# Shaping a two-helix minibinder against elongation factor 1 epsilon-1

The starting design is a 63-residue minibinder that lays both of its helices against dog eukaryotic translation elongation factor 1 epsilon-1 (isoform X2). Every structure and binding effect here comes from computation, with nothing measured.

Target: MGGEPCCPGPAPASSSCRKMAAAAELTLLEKSLGLSKGNKYSAQGERQIPVLQTNNGPSLTGLTTIAAHLVKQANKEYLLGSTAEEKAIVQQWLEYRVTRVDGHSNKDDIRTLLKDLNSYLEDKVYLTGYNFTLADILLYYGLHRFILSSS

Starting binder: GKKSELLSLLIEIFARQFAKAIKRLAKSGNSKEKEKIKKKLIELAEFFKFIFKEILKEEEKKN

Folding the sequences together gives this model.
């Protein structure tokens, strides 16, 4: 992993920087979940979608799909939501991460997204209401990266 | 700069939720419910501790 795969500049324009960012985020998630075994991630297609090859099964494609798998590996499946309603809200925010944060358009302003999030959370403790979930983790990571990539 | 201001706002938003969780724990009278909230709060605290350590390591590398 020698010292030069990631550009410090406009990360969204470079597939190499995007590949590094996705792999780094999944590695950070592994550490925060307490997983000791490091996975190797590859990238697929022009958009550099992360891919994880499972040992004896099909490959997993996509940040949120892989993240949910890691949560199950860590025996922390409660992070996906406990009730059907909570699971739906978690999925809604994972979709928000992918579409609004990762797939932001030139109309999306990070300050506006943060303002909307702040309003949404005013009467809540976490995104689902009262329970900490994978949605909270991945939204923070995605917004953090969005801020670093904006100028 | 502006990136530093935006990162501070992001951290403040999520850290405020930690403070709300502490307040819920302090107000809980049921020992079973207190223990549930305590476990979730400890998990959140460990998550923030880990994330802030990684952010600080990244800032040190920029120097």
């Amino acid at each position: 992993m020698g010292g030069e795969p990631c550009c410090p500049g406009p990360a969204p324009a470079s597939s190499s920087c995007r590949k590094m960012a996705a792999a780094a985020e999944l590695t950070l998630l592994e550490k925060s979940l307490g997983l000791s075994k490091g996975n190797k991630y590859s990238a697929q297609g022009e958009r550099q979608i992360p891919v994880l090859q499972t040992n004896n099964g099909p490959s997993l494609t996509g940040l949120t799909t892989i993240a949910a798998h890691l949560v199950k590996q860590a025996n922390k499946e409660y992070l996906l939501g406990s009730t059907a309603e909570e699971k739906a809200i978690v999925q809604q925010w994972l979709e928000y991460r992918v579409t609004r944060v990762d797939g932001h358009s030139n109309k999306d302003d990070i300050r506006t997204l943060l303002k909307d999030l702040n309003s949404y959370l005013e009467d809540k403790v976490y995104l689902t209401g009262y329970n900490f979930t994978l949605a909270d983790i991945l939204l923070y990571y995605g917004l953090h990266r969005f801020i670093l990539s904006s100028s | 700069g502006k990136k530093s201001e935006l990162l501070s706002l992001l951290i403040e938003i999520f850290a405020r939720q930690f403070a709300k969780a502490i307040k819920r724990l302090a107000k809980s009278g049921n020992s079973k419910e207190k223990e549930k909230i305590k476990k979730k709060l400890i998990e959140l605290a460990e998550f923030f501790k880990f994330i802030f350590k990684e952010i600080l390591k990244e800032e040190e590398k920029k120097n």

On binder helix 1, Leu6, Leu9, Leu10 and Ile13 cover a hydrophobic patch around target Leu114 and Ile147. On helix 2, Leu44, Phe47 and Ile51 meet target Tyr126, Phe132, Tyr140 and Tyr141. Each round edits the parent, meaning the best design so far. Edited positions always belong to the binder.

## Helix 1 and the flanking contacts

Round 1 makes Gln17→Ala, trimming a side chain that rests on target Leu121. The result is a predicted loss, with no reliable binding arrangement. Alanine may leave too little reach or polarity here.

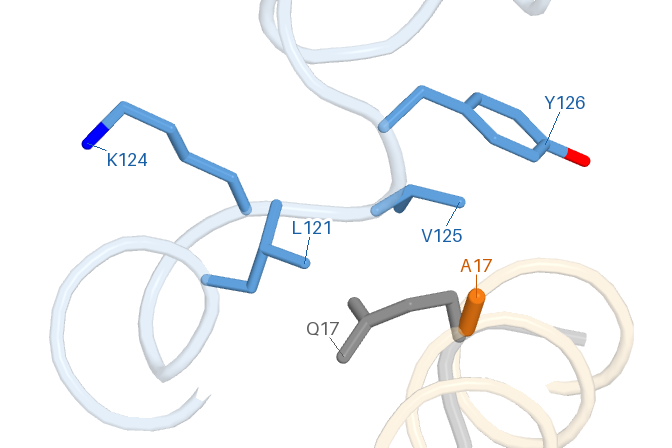
Gln17→Ala near target Leu121, Val125 and Tyr126, with the old side chain gray, the new one orange and target residues blue. In every panel, a dashed line is a polar contact in that particular model; only those that persist from model to model count as bonds in the text.

Round 2 pairs Glu5→Asp with Glu43→Lys. Glu5 forms a salt bridge with target Arg111, and Glu43 hydrogen-bonds to target Tyr78. A predicted loss follows, and the binder's placement becomes uncertain. Either the shorter acid or the reversed charge could be responsible.

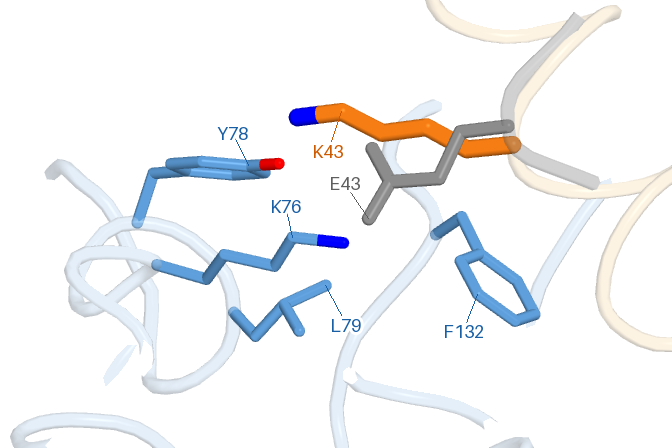
Glu43→Lys, overlaid on the parent's pose, near target Lys76 and Tyr78.

Round 3 combines Leu6→Trp, Leu10→Tyr, Lys20→Trp and Ala21→Arg. The leucines share target Ile147, Lys20 hydrogen-bonds to the target backbone around Glu122, and Ala21 grazes Val125 and Tyr126. This is a predicted loss, without a dependable pose. Four larger side chains may crowd the interface.

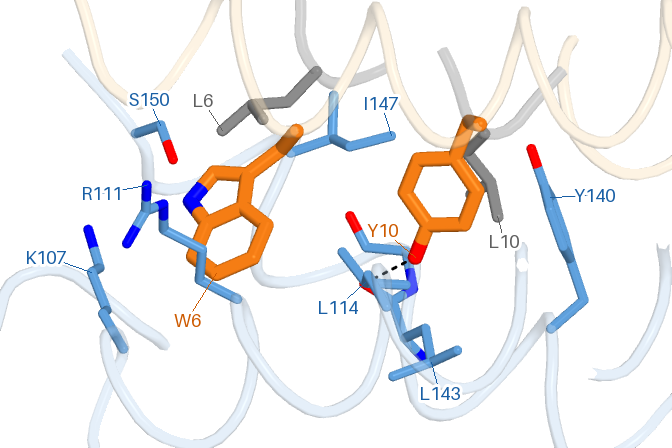
Leu6→Trp and Leu10→Tyr with target Arg111, Leu114, Tyr140 and Ile147.

Round 4 tests Leu6→Ile alone, where leucine touches target Ile110, Arg111 and Ile147. It brings a predicted loss and no trustworthy docking. The two residues are the same size, so shape probably matters: isoleucine branches closer to the backbone.

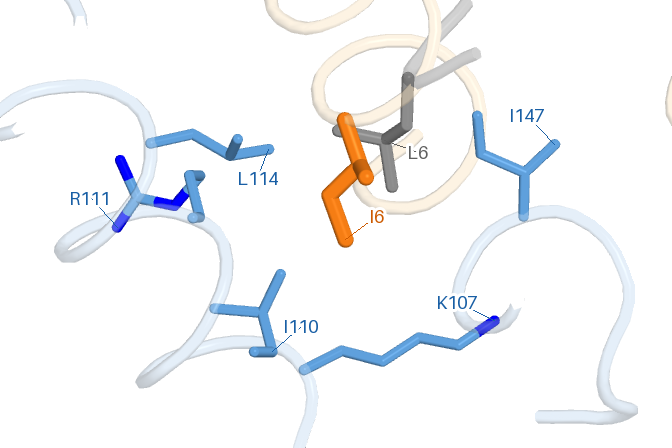
Leu6→Ile beside target Ile110, Arg111 and Ile147.

Round 5 brings Phe14→Tyr, Gln17→Leu, Phe47→Tyr and Ile51→Tyr. Gln17 meets target Leu121, while the others lie against Phe132, Ile137, Tyr140 and Tyr141. The set gives a predicted loss and cannot be placed with confidence. Burying three new hydroxyls may be costly, though none is tested alone.

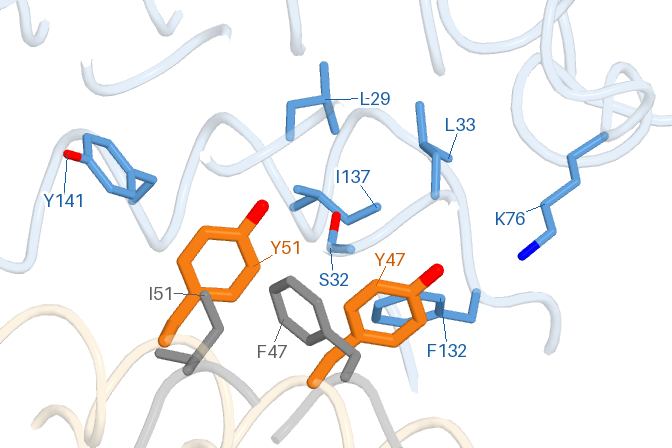
Phe47→Tyr and Ile51→Tyr near target Phe132, Ile137 and Tyr141.

In round 6, Leu9→His replaces a contact with target Leu114, and Arg16→Gln replaces a hydrogen-bond partner of Asn118. The pair amounts to a predicted loss, its pose unresolved. Histidine may be too polar, or glutamine too short.

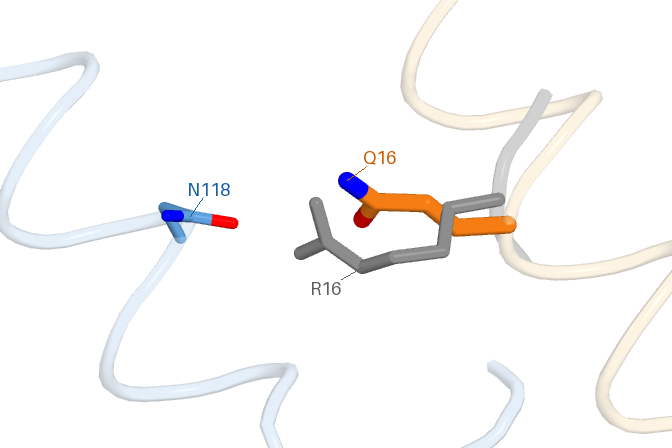
Arg16→Gln, overlaid on the parent's pose, beside target Asn118.

Round 7 joins Leu6→Ile, Arg16→Glu, Gln17→Met and Glu43→Lys, at positions touching target Ile147, Asn118, Leu121 and Tyr78 respectively. It ends in a predicted loss with no clear pose. Leu6→Ile could suffice, given round 4, so little is learned about the others.

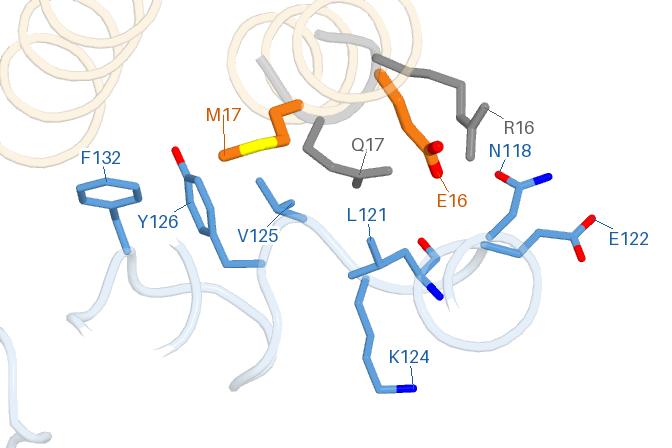
Gln17→Met and Arg16→Glu, overlaid on the parent's pose, near target Asn118 and Leu121.

Round 8 makes Leu6→Tyr, Gln17→Asp, Leu44→Ile and Phe47→Lys. The first two positions meet target Ile147 and Leu121, and the others share Phe132. The outcome is a predicted loss, with the docking in doubt. Putting lysine's charge among hydrophobic residues is one plausible cause.

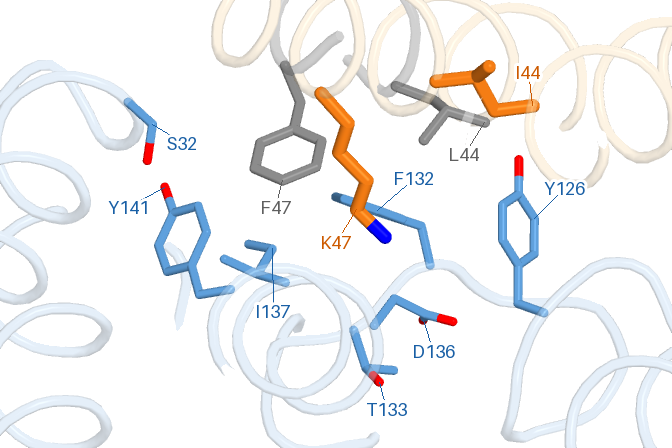
Phe47→Lys and Leu44→Ile, overlaid on the parent's pose, near target Tyr126, Phe132 and Ile137.

Round 9 isolates Arg16→Leu, opposite the hydrogen-bond partner Asn118 on the target. There is a predicted loss, and no convincing complex emerges. Arginine's long reach and donor groups probably matter, since glutamine and glutamate also appear only in losing variants.

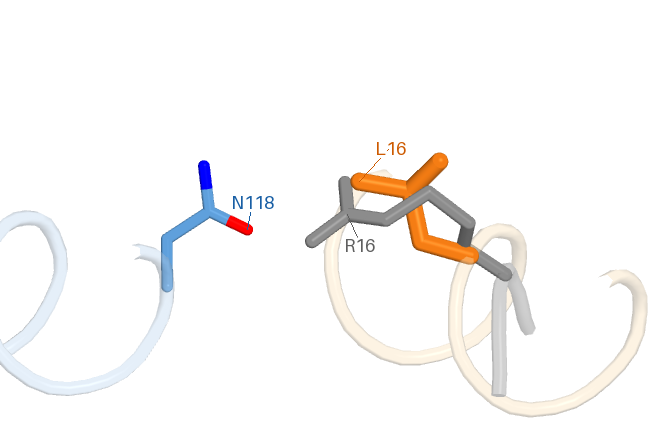
Arg16→Leu beside target Asn118.

Round 10 combines Glu5→Tyr, Ile13→Leu, Ala21→Phe and Phe50→Ala. Glu5 pairs with target Arg111, Ile13 touches Leu114, Leu117 and Asn118, Ala21 brushes Val125, and Phe50 covers Leu28, Lys31 and Ser32. Together they yield a predicted loss and an uncertain pose. The forfeited salt bridge is one of several possible causes.

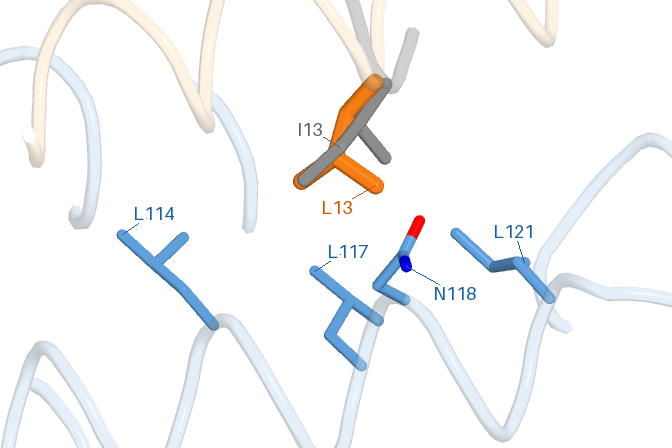
Ile13→Leu among target Leu114, Leu117, Asn118 and Leu121.

## Around target Tyr140

Round 11 makes Phe14→Met, where the ring leans on target Tyr140. This produces a large predicted gain and becomes the parent. Methionine keeps that contact, while binder Ile13 now also reaches Tyr140, Lys3 reaches Ile147 and Leu7 reaches Leu148. Binder Gln17 leaves Leu121, so that particular contact seems dispensable. A slim, flexible side chain may let helix 1 settle better than a rigid ring does.

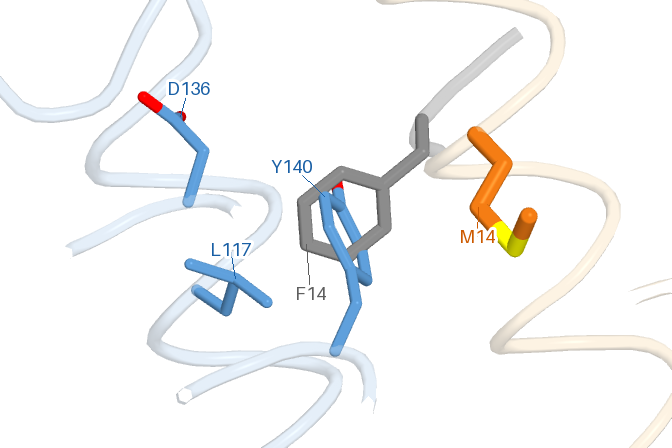
Phe14→Met with target Leu117, Asp136 and Tyr140.

Round 12 tries Leu10→Ile, at a residue surrounded by target Leu114, Tyr140, Leu143, His144 and Ile147. A large predicted loss results, and the pose is no longer reliable. This pocket seems to select for leucine's shape, consistent with the losing tyrosine variant in round 3.

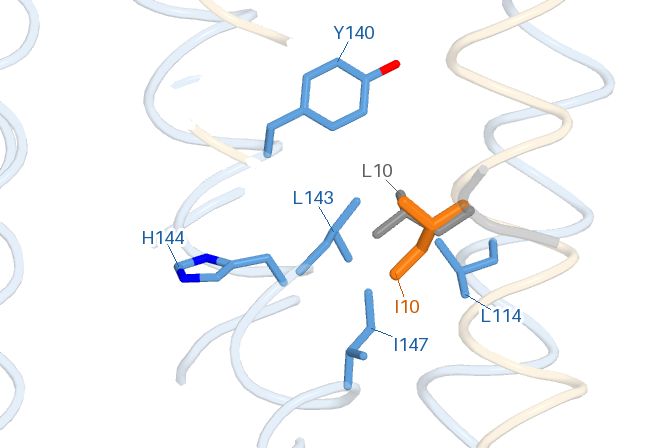
Leu10→Ile among target Leu114, Tyr140, Leu143, His144 and Ile147.

## Helix 2 and the edges of the site

Round 13 pairs Lys40→Asp with Ile51→Phe. Lys40 hydrogen-bonds to target Asn131, and Ile51 touches Tyr140 and His144. The pair delivers a large predicted gain and is carried forward. Asp40 lies against target Tyr126, Asn131 and Phe132 and hydrogen-bonds to the Phe132 backbone. Phe51 adds Tyr141 to its contacts, and binder Lys36 picks up Asn131. A short acceptor plausibly suits the loop, and an unsubstituted ring the aromatic patch, but their contributions cannot be separated.

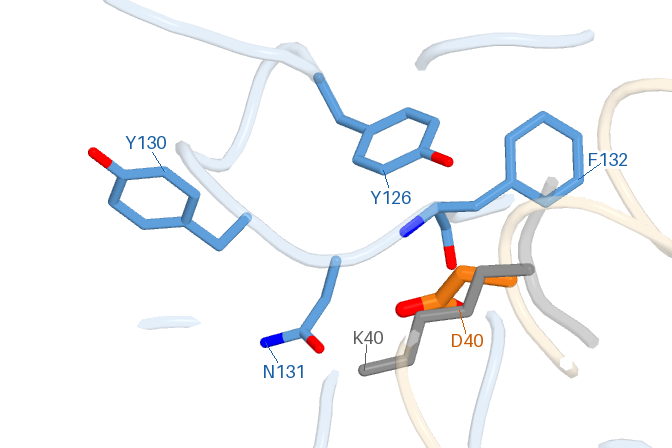
Lys40→Asp against target Tyr126, Tyr130, Asn131 and Phe132.

Round 14 makes Glu58→Phe, where glutamate rests against target Leu148. The edit comes out as a predicted loss. Phe58 finds no lasting partner, and the binder also loses Lys3's backbone hydrogen bond to Leu148 and Leu6's contacts with Ile110 and Ile147. The ring may disturb how helix 1 sits.

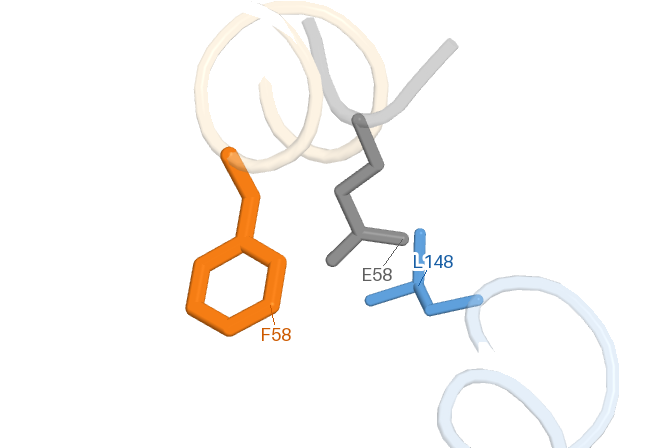
Glu58→Phe near target Leu148, with the parent binder overlaid on the new pose.

Round 15 combines Leu9→Met, at a contact with target Leu114, and Leu25→Tyr, which has no regular target partner. Predicted binding is essentially unchanged, so the parent stays. Met9 keeps Leu114 and adds Arg111, while Tyr25 remains out of contact. Position 9 appears to tolerate another flexible hydrophobic residue.

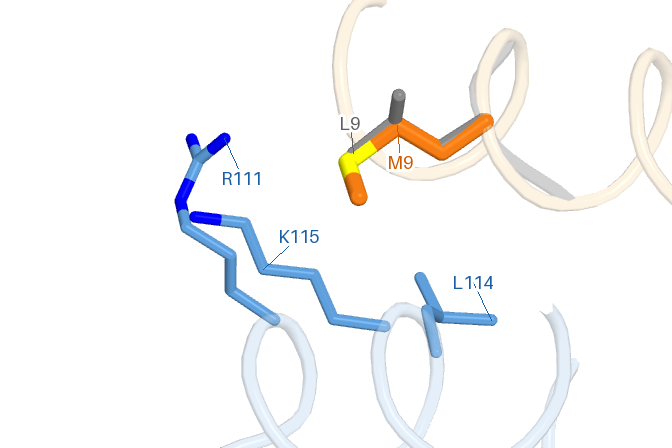
Leu9→Met beside target Arg111, Leu114 and Lys115.

Round 16 makes Arg24→Leu, Ile37→Arg, Phe50→Glu and Ile55→Val. Arg24 touches target Tyr130 and hydrogen-bonds to its backbone, Ile37 has no consistent contact, Phe50 meets Lys31 and Ser32, and Ile55 meets His144. The set earns a predicted gain and becomes the parent. Leu24 covers target Val125 and Tyr130, while Arg37 takes over the backbone bond and adds one to Asn131. Glu50 and Val55 keep their predecessors' partners. The loop may benefit from having both hydrophobic cover and a donor, and an acid may suit Lys31, but no edit is isolated.

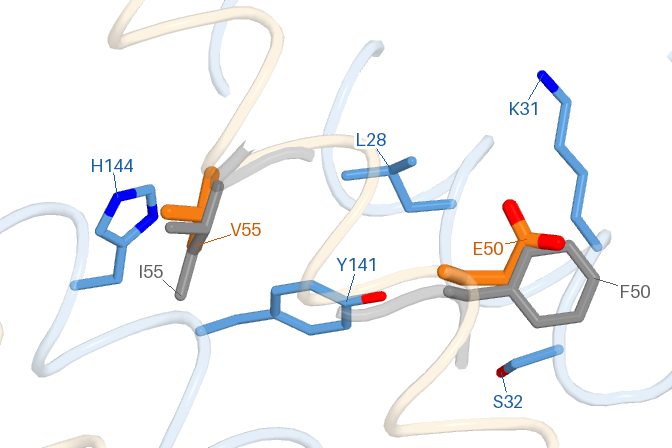
Phe50→Glu and Ile55→Val near target Lys31, Ser32 and His144.

## The start of helix 1 and the helix 2 flank

Round 17 brings Lys3→Ile, Leu6→Val, Lys39→Glu and Leu44→Ile. Lys3 hydrogen-bonds to the backbone of target Leu148, Leu6 touches Ile110, Arg111, Leu114 and Ile147, Lys39 meets Tyr78, and Leu44 spans Tyr126 and Phe132. The predicted loss is large. Ile3 shifts to target Lys107 and Ser151 without the hydrogen bond, Val6 drops Arg111, Glu39 disengages and Ile44 gives up Tyr126. These setbacks probably add up.

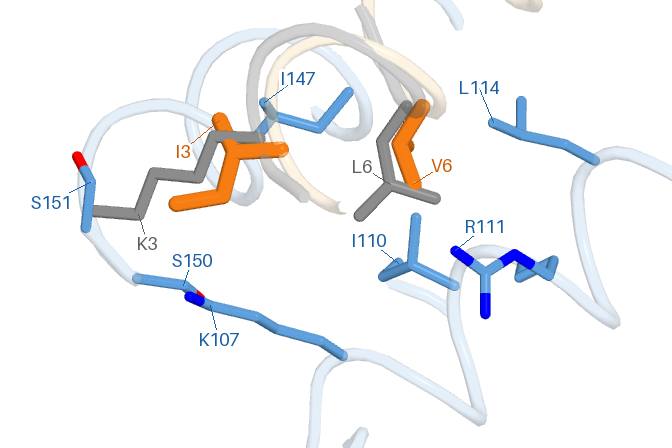
Leu6→Val and Lys3→Ile near target Lys107, Ile110, Ile147 and Ser151.

Round 18 pairs Leu6→Ile, in that same patch, with Lys61→His, which has no stable target contact. They give a predicted loss. Ile6 touches only target Lys107, and His61 stays unengaged. Binder Leu10 loses Leu114 and Leu143, and Lys3 loses its bond to Leu148. Together with round 4, this suggests that isoleucine at position 6 unseats this end of the helix.

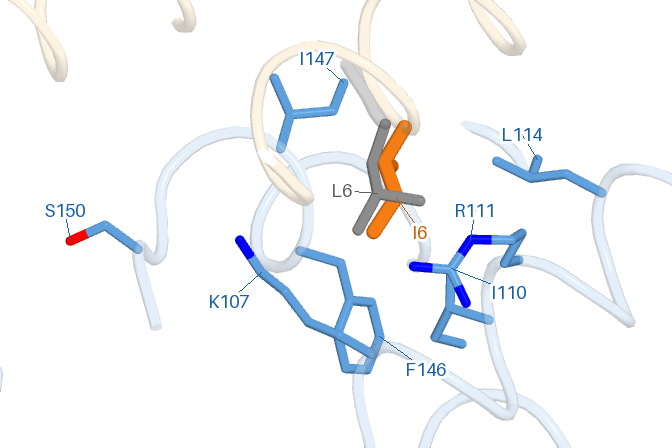
Leu6→Ile with target Lys107, Ile110, Leu114 and Ile147.

## What this target wants from a binder

The best design comes from round 16 and carries Phe14→Met, Arg24→Leu, Ile37→Arg, Lys40→Asp, Phe50→Glu, Ile51→Phe and Ile55→Val. It shows a large predicted gain over the start, with a confidently modelled interface.

Final binder: GKKSELLSLLIEIMARQFAKAIKLLAKSGNSKEKEKRKKDLIELAEFFKEFFKEVLKEEEKKN

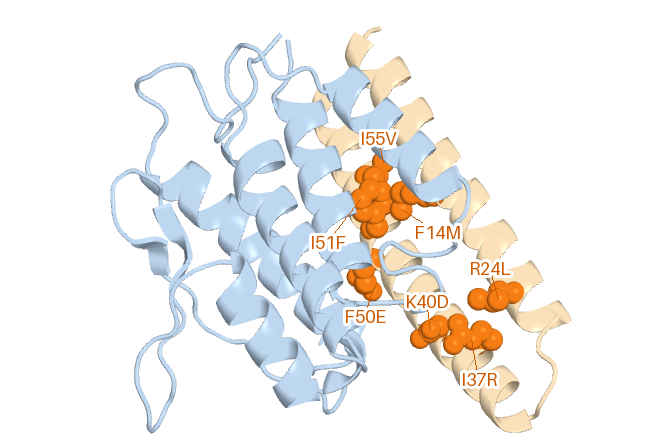
The final complex, with the target pale blue, the binder pale orange and side chains that differ from the start as orange spheres.

On helix 1, the predictions favor leucine at binder positions 6 and 10 against the target's Leu114–Ile147 patch, and flexible methionine at 14 against Tyr140. They also favor keeping Arg16 for target Asn118, and Gln17, which in the final model hydrogen-bonds to Tyr140 and the Val125 backbone. These preferences all have support from single edits.

On helix 2, the evidence comes mostly from combined edits. The favored design sets Leu44, Phe47 and Phe51 against the target's aromatic residues. Arg37 and Asp40 hydrogen-bond to the Tyr130–Phe132 loop, with Leu24 from helix 1 alongside. At the rim, binder Glu5 and Glu43 form salt bridges with target Arg111 and Lys76.

The predictions argue against isoleucine at 6 or 10, alanine at 17, leucine at 16 and phenylalanine at 58. Above all, they favor a close fit in shape over extra bulk: even exchanging leucine for its isomer can undo the modelled interface.